Lab notebook: a nanobody against a dodecin domain-containing protein

The target is a dodecin domain-containing protein from Bacteria; dodecins are small flavin-binding proteins. The binder is a nanobody, a single antibody domain that usually binds through three loops, CDR1 to CDR3. Residues are numbered sequentially along each chain.

Target sequence: MSPTSNRSRHLEVVAQSKRGMIDAVRQALLGAHRRLGSLDCCEAELLSQIVRKGRTRSYEITLSVTQRPLRQTHGS
Starting nanobody: QVQLVEYGGGSVQAGGYLRLSCVASGSTSSIYVMGWYRQAPGKERELVASIFSSGYINYADSVKGRFTISRDNAKNTVYLQMNSLKPEDTAVYYCAAVSLSNLSSIYWGQGTQVTVSS

Predicted complex (target, then binder):
């Protein structure tokens, strides 16, 4: 039996892009990757998307990222 | 190494319908979000619809209620059903994807022309 805890980490990441909504998502995921080191065990949920229509269009994304415990190894 | 190819563009009369498909190939298991953008002549490329790997869906306000995005996971294909088409929907439609395996860029298809005559 593994003594490891089943603890999750959670963070919210905000990113903006003038290039489009999918680019904003990509930049948010880069921010999450920087903070967590890996996205392999992560779920990301879209919390909000905003289009700001000033002189230049801007797209803002907020993601909720939850990092689950690492995958169990077999044969131990 | 994701490749995206769009199909289903063409010309229709206003009030008509078209169905676009985007077939993804290569390393598709890490795709986090796919979507459709469009670009009319002289305008910036704009989001039309997106579908996340979770199944969460977003639409631009201008197409909500008229367009439907869906996915067939077995075929690595995303569809855009476009109903009640207007001349303002005339554009080149591009498929786009973000893969967790390569966050340095967005993957783009080559685009498919949609023309709606009044």
């Amino acid at each position: 039996m593994s003594p490891t805890s089943n603890r999750s980490r959670h963070l919210e990441v905000v990113a903006q892009s003038k290039r489009g909504m999918i680019d904003a998502v990509r930049q948010a995921l880069l921010g999450a990757h920087r903070r967590l080191g890996s996205l392999d065990c992560c779920e990301a949920e879209l919390l909000s998307q905003i289009v700001r229509k000033g002189r230049t269009r801007s797209y803002e994304i907020t993601l909720s990222v939850t990092q689950r415990p690492l995958r169990q190894t077999h044969g131990s | 190494q994701v490749q995206l190819v769009e199909y289903g563009g063409g010309s229709v009369q206003a009030g008509g319908y078209l169905r676009l498909s985007c077939v993804a190939s290569g390393s598709t298991s890490s795709i986090y979000v796919m979507g459709w953008y469009r670009q009319a002549p002289g305008k910036e490329r704009e989001l039309v619809a997106s579908i996340f790997s979770s199944g969460y869906i977003n639409y631009a306000d201008s197409v909500k209620g008229r367009f439907t995005i869906s996915r067939d996971n077995a075929k690595n294909t995303v569809y855009l059903q476009m109903n009640s088409l207007k001349p303002e929907d005339t554009a080149v439609y591009y498929c786009a994807a973000v893969s967790l395996s390569n966050l340095s860029s967005i993957y783009w298809g080559q685009g498919t022309q949609v023309t709606v005559s009044s």

Structures and outcomes alike are computed: whether a mutation helps or hurts binding is a prediction that no measurement has confirmed.

The starting design sits on a largely greasy patch of the target, made of a helix (Ile22, Val25, Arg26, Leu29) and neighboring strands (Ala44, Leu46, Gln49). From CDR1, Tyr32 and Val33 lie against the helix. From CDR2, Phe52 packs on Val25 and Leu46, and Asn58 hydrogen-bonds Gln49. From CDR3, Val98, Leu100, Leu103 and Ile106 run along the helix. Framework residues Tyr37 and Leu47 add contacts at Ile22 and Met21. This design is the first baseline, and each step mutates the best design so far.

Step 1 is Y32V + S53N. In CDR1, Tyr32 packs on the target's Val25, Leu29 and Ala44 and hydrogen-bonds the backbone of Ala44. Ser53, in CDR2, has no steady contact. With Y32V + S53N, the hold of the nanobody on the target is predicted to tighten, and the pair becomes the baseline. Val32 keeps the packing but gives up the hydrogen bond, while Asn53 still touches nothing steadily. Perhaps a small greasy side chain suits this greasy spot better, though the two mutations are not separated.

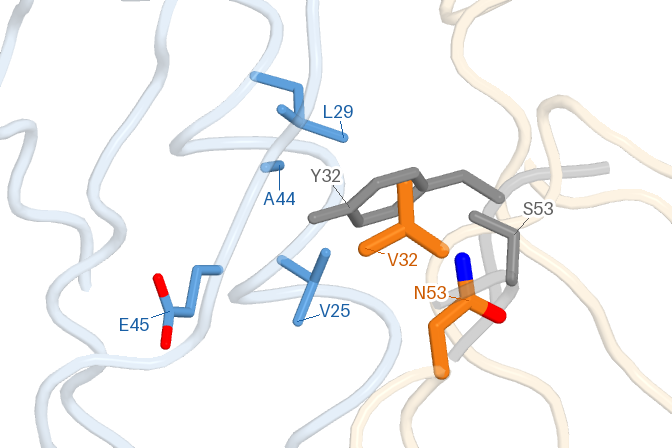
Y32V and S53N near the target's Val25, Leu29, Ala44 and Glu45, with old side chains in gray, new ones in orange and target residues in blue. In every panel, a dashed line is a polar contact in that particular model; the discussion ignores those that don't recur across predictions.

Step 2 is V33P + V98N. Val33 (CDR1) packs on the target's Ile22 and Val25; Val98 (CDR3) packs on Ile22 and Arg26. V33P + V98N / the target: strongly unfavorable, by prediction. The baseline stays. Neither new residue can be placed reliably. Asparagine's polarity probably suits Ile22 poorly, but the pair leaves the blame undivided.

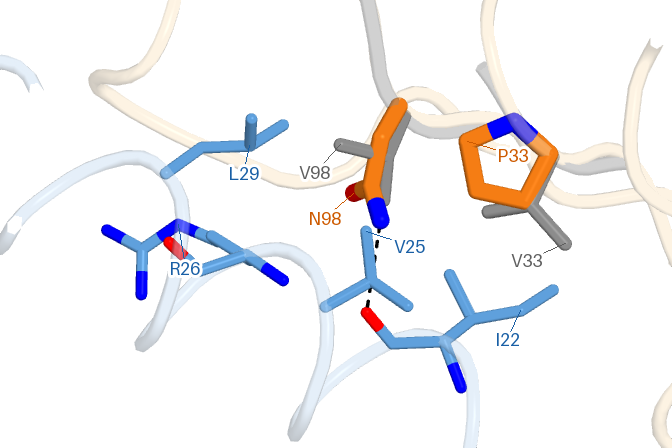
V33P and V98N near the target's Ile22, Val25, Arg26 and Leu29.

Step 3 is V33I + S54T. Val33 again packs on the target's Ile22 and Val25, and Ser54 in CDR2 has no steady contact. Under V33I + S54T, predicted affinity holds about steady, so the baseline is kept. Ile33 packs on the same two residues and Thr54 still makes no lasting contact. Both swaps are chemically mild, which probably explains the small effect.

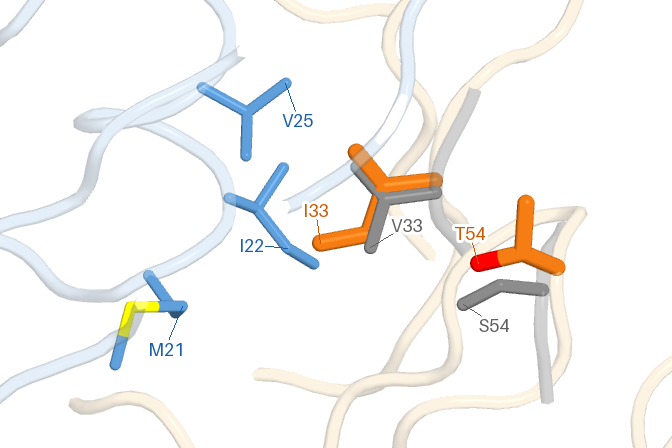
V33I and S54T near the target's Met21, Ile22 and Val25.

Step 4 is A96K. Ala96, in CDR3, only grazes the target's Ile22. With A96K, the hold of the nanobody on the target is predicted to loosen greatly, and the baseline stands. Lys96 has no dependable placement in the model. A long, charged side chain is likely hard to accommodate beside greasy Ile22.

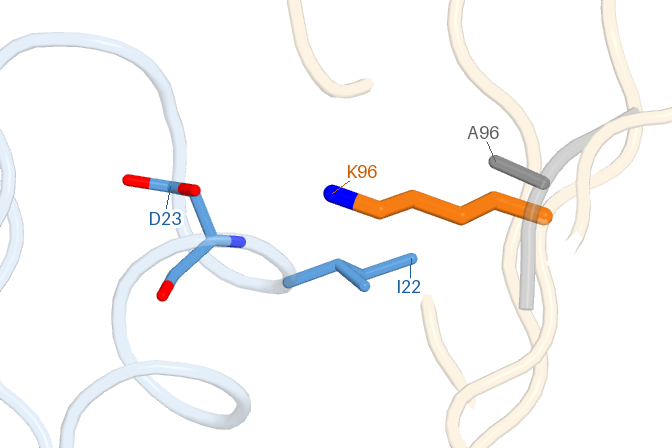
A96K near the target's Ile22 and Asp23.

Step 5 is G35R. Gly35, at the end of CDR1, has no side chain and makes only slight contact with the target's Ile22. G35R / the target: highly unfavorable, as modelled. The mutation is dropped. The position of Arg35 is not trustworthy, so the clash can only be inferred: arginine is large and charged where glycine takes almost no room.

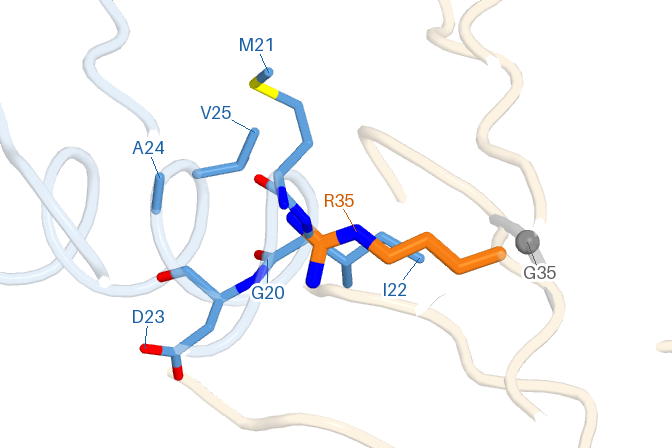
G35R, with the variant laid onto the earlier design's pose, near the target's Gly20, Met21, Ile22, Asp23, Ala24 and Val25.

Step 6 is G35R + L103E. Gly35 is the same lightly touching residue. Leu103, in CDR3, packs on the target's Leu29 and Leu30, and its backbone hydrogen-bonds Arg26. Under G35R + L103E, predicted affinity goes down sharply, and the baseline is unchanged. Neither residue gets a reliable position. Since G35R alone does comparable harm, this step says little about L103E, although a charge among leucines is unlikely to help.

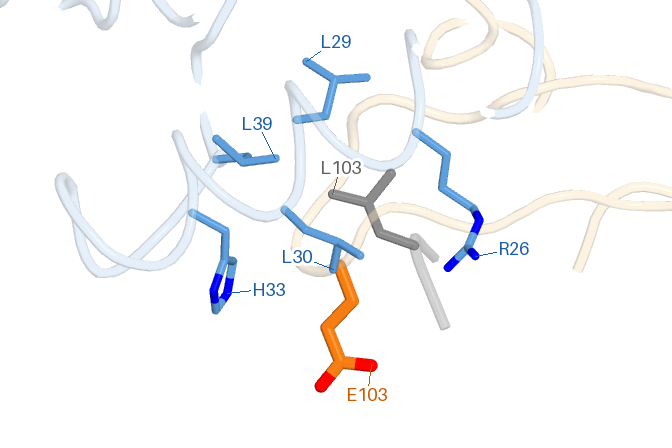
L103E, with the variant laid onto the earlier design's pose, near the target's Arg26, Leu29, Leu30, His33 and Leu39.

Step 7 is S50D + S104V. Ser50, in CDR2, packs on the target's Ile22; Ser104, in CDR3, lightly touches Arg26. With S50D + S104V, the hold of the nanobody on the target is expected to loosen a great deal. The baseline remains. The model gives no firm placement for either residue. Asp50 would set a negative charge against Ile22, a plausible cost, but the share of each mutation is unknown.

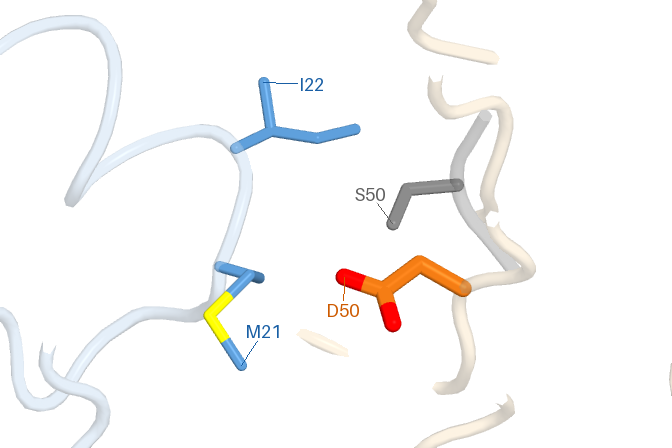
S50D near the target's Met21 and Ile22.

Step 8 is F52T + S104D. Phe52, in CDR2, packs on the target's Val25, Leu46 and Ile61, while Ser104 just meets Arg26. F52T + S104D / the target: unfavorable, by prediction. The baseline holds. Again the new residues lack a dependable position. Threonine is probably too small and polar to replace phenylalanine among these greasy residues, though S104D may contribute too.

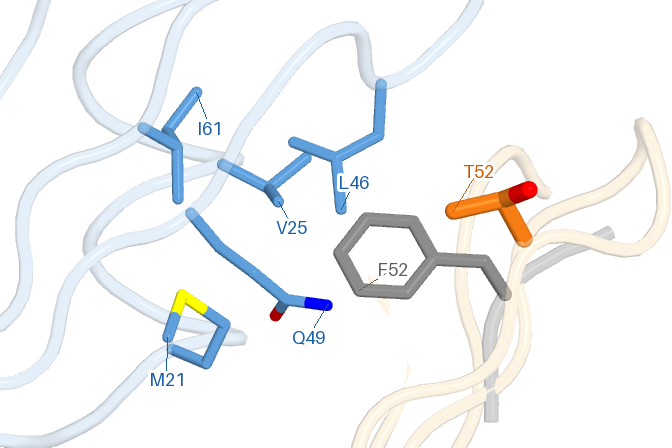
F52T near the target's Met21, Val25, Leu46, Gln49 and Ile61.

Step 9 is V32W + I106W. Val32 packs on the target's Val25, Leu29 and Ala44; Ile106, in CDR3, packs on Ile22 and Asp23. Under V32W + I106W, predicted affinity goes down by a large margin, and the baseline stays in place. Neither tryptophan is placed with confidence. Tryptophan is much bulkier than either original residue, so crowding is a likely cause, at one site or both.

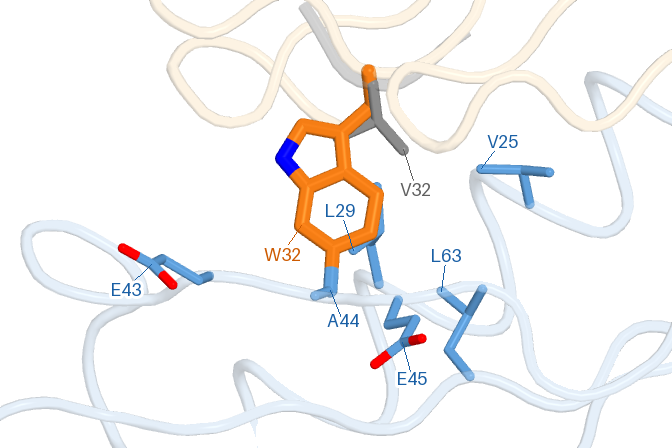
V32W near the target's Val25, Leu29, Glu43, Ala44, Glu45 and Leu63.

Step 10 is L100T. Leu100, in CDR3, packs on the target's Leu29. With L100T, the hold of the nanobody on the target is predicted to tighten greatly, and this variant becomes the baseline. Thr100 packs on Leu39 instead. Elsewhere, Asn53 now hydrogen-bonds the backbone of Cys42 and packs on Glu43, and Tyr37 hydrogen-bonds the backbone of Ile22 rather than Arg19. Val32 and Val33 lose their packing on Val25. The benefit may come mostly from this resettling, since the exchange at position 100 itself is modest.

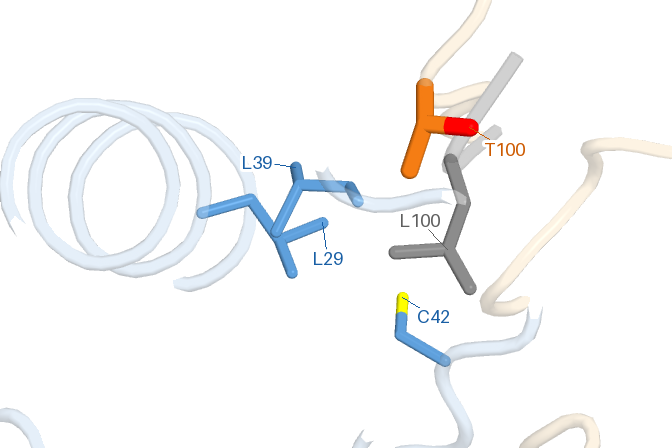
L100T near the target's Leu29, Leu39 and Cys42.

Step 11 is F52H. In the current pose, Phe52 packs on the target's Val25, Ala44, Leu46 and Leu63. F52H / the target: strongly unfavorable, as modelled. The baseline is kept. His52 makes only slight contact with Ala44, Glu45 and Leu63, and Asn53 loses its contacts with Cys42, Glu43 and Ala44. Val33 and Ser50 gain packing on Val25 and Ile22, without rescuing the prediction. Histidine is smaller and more polar than phenylalanine, and likely fills this greasy site poorly.

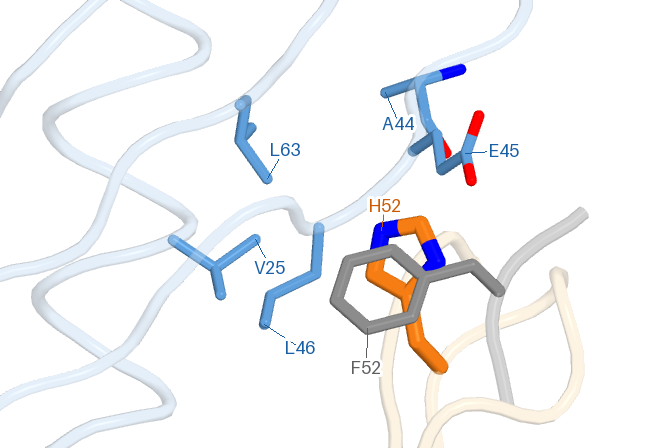
F52H near the target's Val25, Ala44, Glu45, Leu46 and Leu63.

Step 12 is V98P. Val98 packs on the target's Ile22 and Arg26. Under V98P, predicted affinity goes down steeply, so the baseline does not move. Pro98 actually packs on more of the helix, adding Val25 and Leu29, while Phe52 loses Ala44 and Leu63. The local contacts do not explain the result; proline's rigidity may strain the loop.

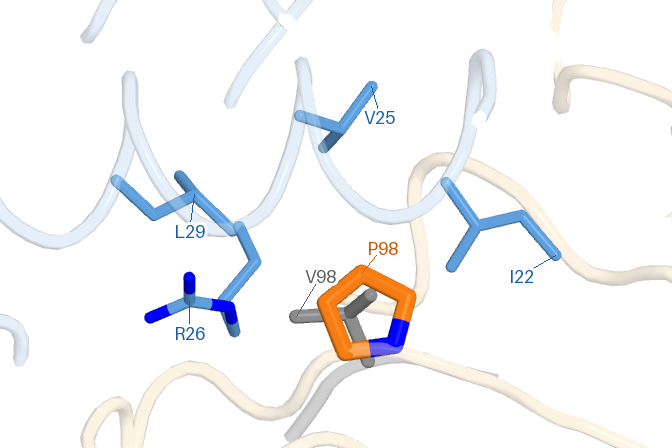
V98P near the target's Ile22, Val25, Arg26 and Leu29.

Step 13 is A96E + L103F. Ala96 grazes the target's Ile22. Leu103 packs on Leu29 and Leu30, with its backbone hydrogen-bonded to Arg26. With A96E + L103F, the hold of the nanobody on the target is predicted to loosen severely, and the baseline stands. Glu96 packs on Ile22, and Phe103 spreads to His33 and Leu39 but loses the backbone hydrogen bond. A charge against Ile22 is a likely burden, though L103F may share the blame.

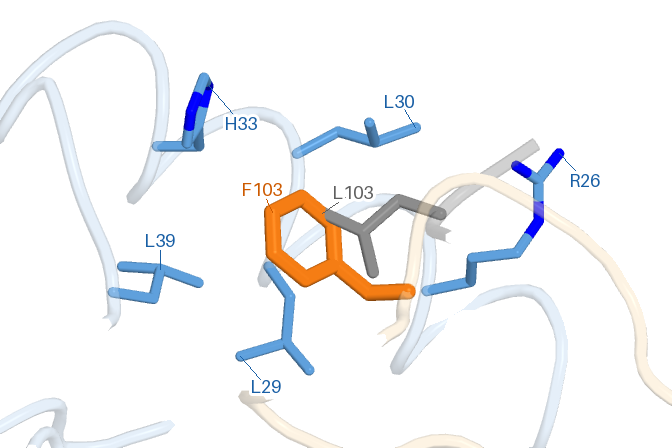
L103F near the target's Arg26, Leu29, Leu30, His33 and Leu39.

Step 14 is N53D + L103V. Asn53 hydrogen-bonds the backbone of the target's Cys42 and Ala44 and packs on Glu43; Leu103 holds its place by Arg26, Leu29 and Leu30. N53D + L103V / the target: highly unfavorable, by prediction. The baseline remains. Asp53 only brushes Ala44. Val103 reaches His33 and Leu39 but drops the backbone hydrogen bond. The nanobody's Asp61 gains a salt bridge with the target's Lys53, evidently not enough to compensate. Lost hydrogen bonds are the likely cost, at either site.

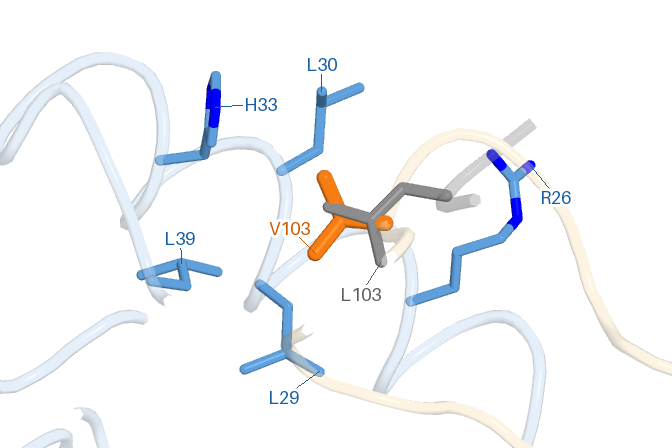
L103V near the target's Arg26, Leu29, Leu30, His33 and Leu39.

Step 15 is N53D + S54H. Asn53 makes the contacts just described, and neighboring Ser54 now hydrogen-bonds the backbone of the target's Ala44. Under N53D + S54H, predicted affinity goes down heavily. The baseline is retained. Asp53 has no steady contact, and His54 touches Ala44 and Glu45 only lightly. Losing the hydrogen bonds to the strand backbone probably matters, but the two mutations cannot be told apart.

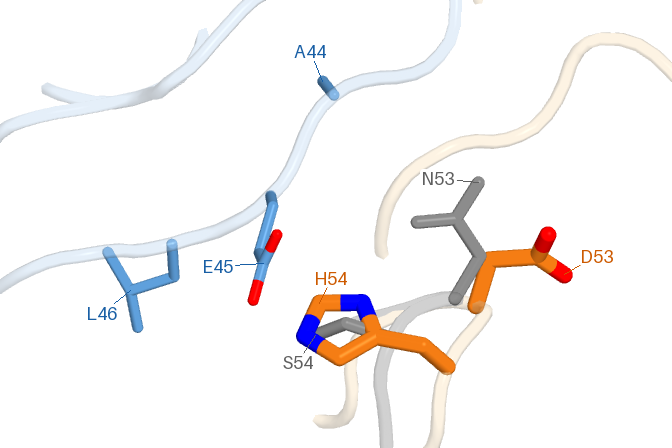
N53D and S54H, with the old binder laid onto the new pose, near the target's Ala44, Glu45 and Leu46.

Step 16 is N53V + I106V. Asn53 keeps its hydrogen bonds to the target's Cys42 and Ala44, and Ile106 packs on Ile22 and Asp23. With N53V + I106V, the hold of the nanobody on the target is expected to loosen markedly, and the baseline stays. Val53 has no steady contact, and Ser54 loses its hydrogen bond to Ala44. Val106 keeps its old contacts and adds Arg26. The contacts point toward position 53, where valine's side chain cannot hydrogen-bond, but this is an inference.

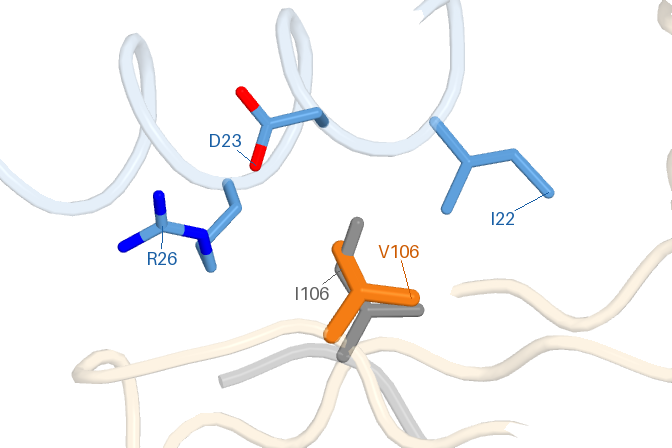
I106V near the target's Ile22, Asp23 and Arg26.

Step 17 is S105H + I106V. Ser105, in CDR3, lightly touches the target's Arg26, and Ile106 packs on Ile22 and Asp23. S105H + I106V / the target: favorable, by prediction. This becomes the baseline. His105 still only skims Arg26, Val106 keeps both of its contacts, and Val33 gains packing on Val25. These small changes do not clearly explain the gain, nor show which mutation brings it.

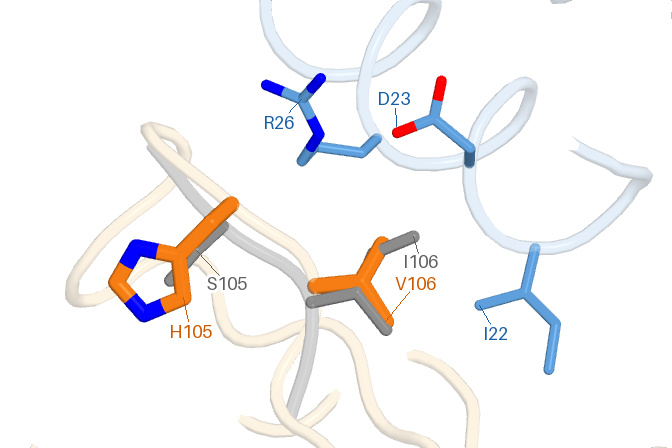
S105H and I106V near the target's Ile22, Asp23 and Arg26.

Step 18 is V106F. Val106 packs on the target's Ile22 and Asp23. Under V106F, predicted affinity goes down dramatically, and the baseline is unchanged. Phe106 packs on the same two residues, so the contacts do not account for the loss. Phenylalanine's extra bulk may fit badly here.

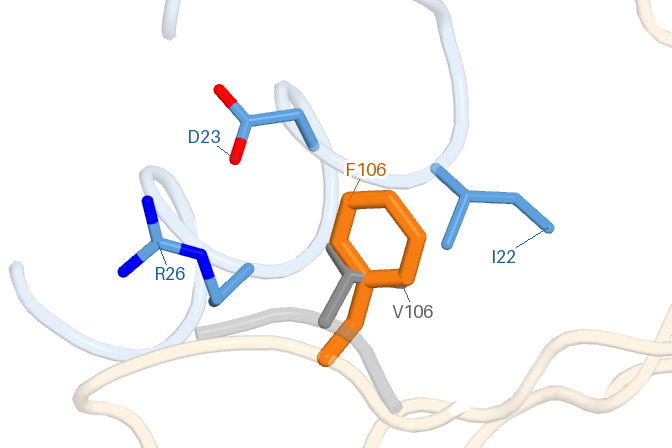
V106F near the target's Ile22, Asp23 and Arg26.

Step 19 is N53E + V98A. Asn53 hydrogen-bonds the backbone of the target's Cys42 and Ala44 and packs on Glu43; Val98 packs on Ile22 and Arg26. With N53E + V98A, the hold of the nanobody on the target is predicted to loosen very strongly, and the baseline stands. Glu53 has no steady contact, and Ala98 keeps Arg26 but loses Ile22. The salt bridge from the nanobody's Glu44 to the target's Arg57 also goes. Lost hydrogen bonds at position 53 are a likely part of the cost, with V98A unresolved.

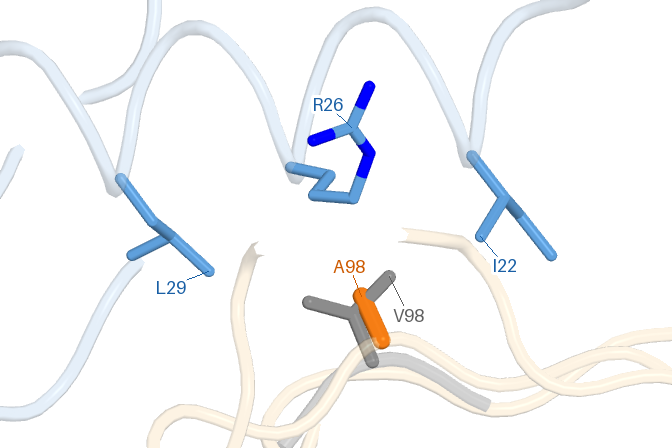
V98A near the target's Ile22, Arg26 and Leu29.

The best design overall is therefore the step 17 baseline, carrying Y32V, S53N, L100T, S105H and I106V. It is predicted to bind far better than the start.

Final nanobody: QVQLVEYGGGSVQAGGYLRLSCVASGSTSSIVVMGWYRQAPGKERELVASIFNSGYINYADSVKGRFTISRDNAKNTVYLQMNSLKPEDTAVYYCAAVSTSNLSHVYWGQGTQVTVSS

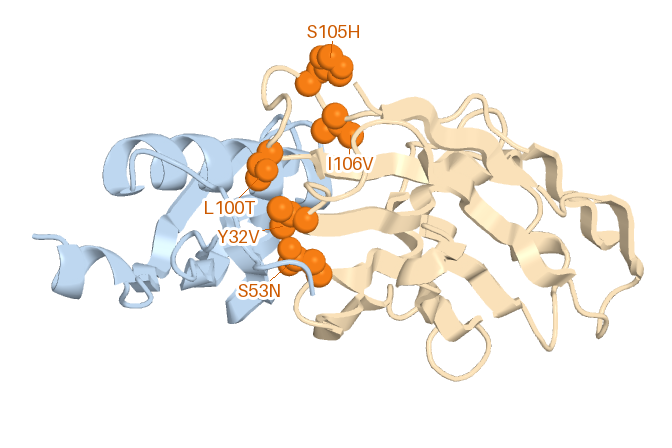
The whole final complex, with the target in pale blue, the nanobody in pale orange and the side chains that differ from the start as orange spheres.

What this target wants, as far as the predictions favor anything, is a greasy core with well-placed hydrogen bonds at its edge. Position 52 favors a large aromatic: Phe52 reaches Met21, Val25, Ala44, Leu46 and Leu63, histidine alone is costly, and threonine fails in a pair. Position 53 favors asparagine, which bonds the backbone of Cys42 and Ala44; aspartate, glutamate and valine all lose those bonds, though always alongside another mutation. Ser54 adds a bond to Ala44.

Along the helix, the predictions favor compact greasy side chains. Valine serves at 32, 33, 98 and 106; isoleucine at 33 is about as good in its pair. Proline at 98 and phenylalanine at 106 are each harmful alone, while tryptophan at 32 and 106 is tested only as a pair. Leu103 packs on Leu29 and Leu30 and bonds Arg26 through its backbone; its replacements fare badly, but never in isolation. Threonine at 100 is a clear predicted gain. Histidine at 105 belongs to a favorable pair, so its own value is open.

The main things to avoid are arginine at 35 and lysine at 96, each strongly unfavorable alone. Glutamate at 96 and aspartate at 50 also look risky near Ile22, with the doubt that comes from paired mutations. More contact is no guarantee either: proline at 98 touches more of the target and is still predicted to bind far worse.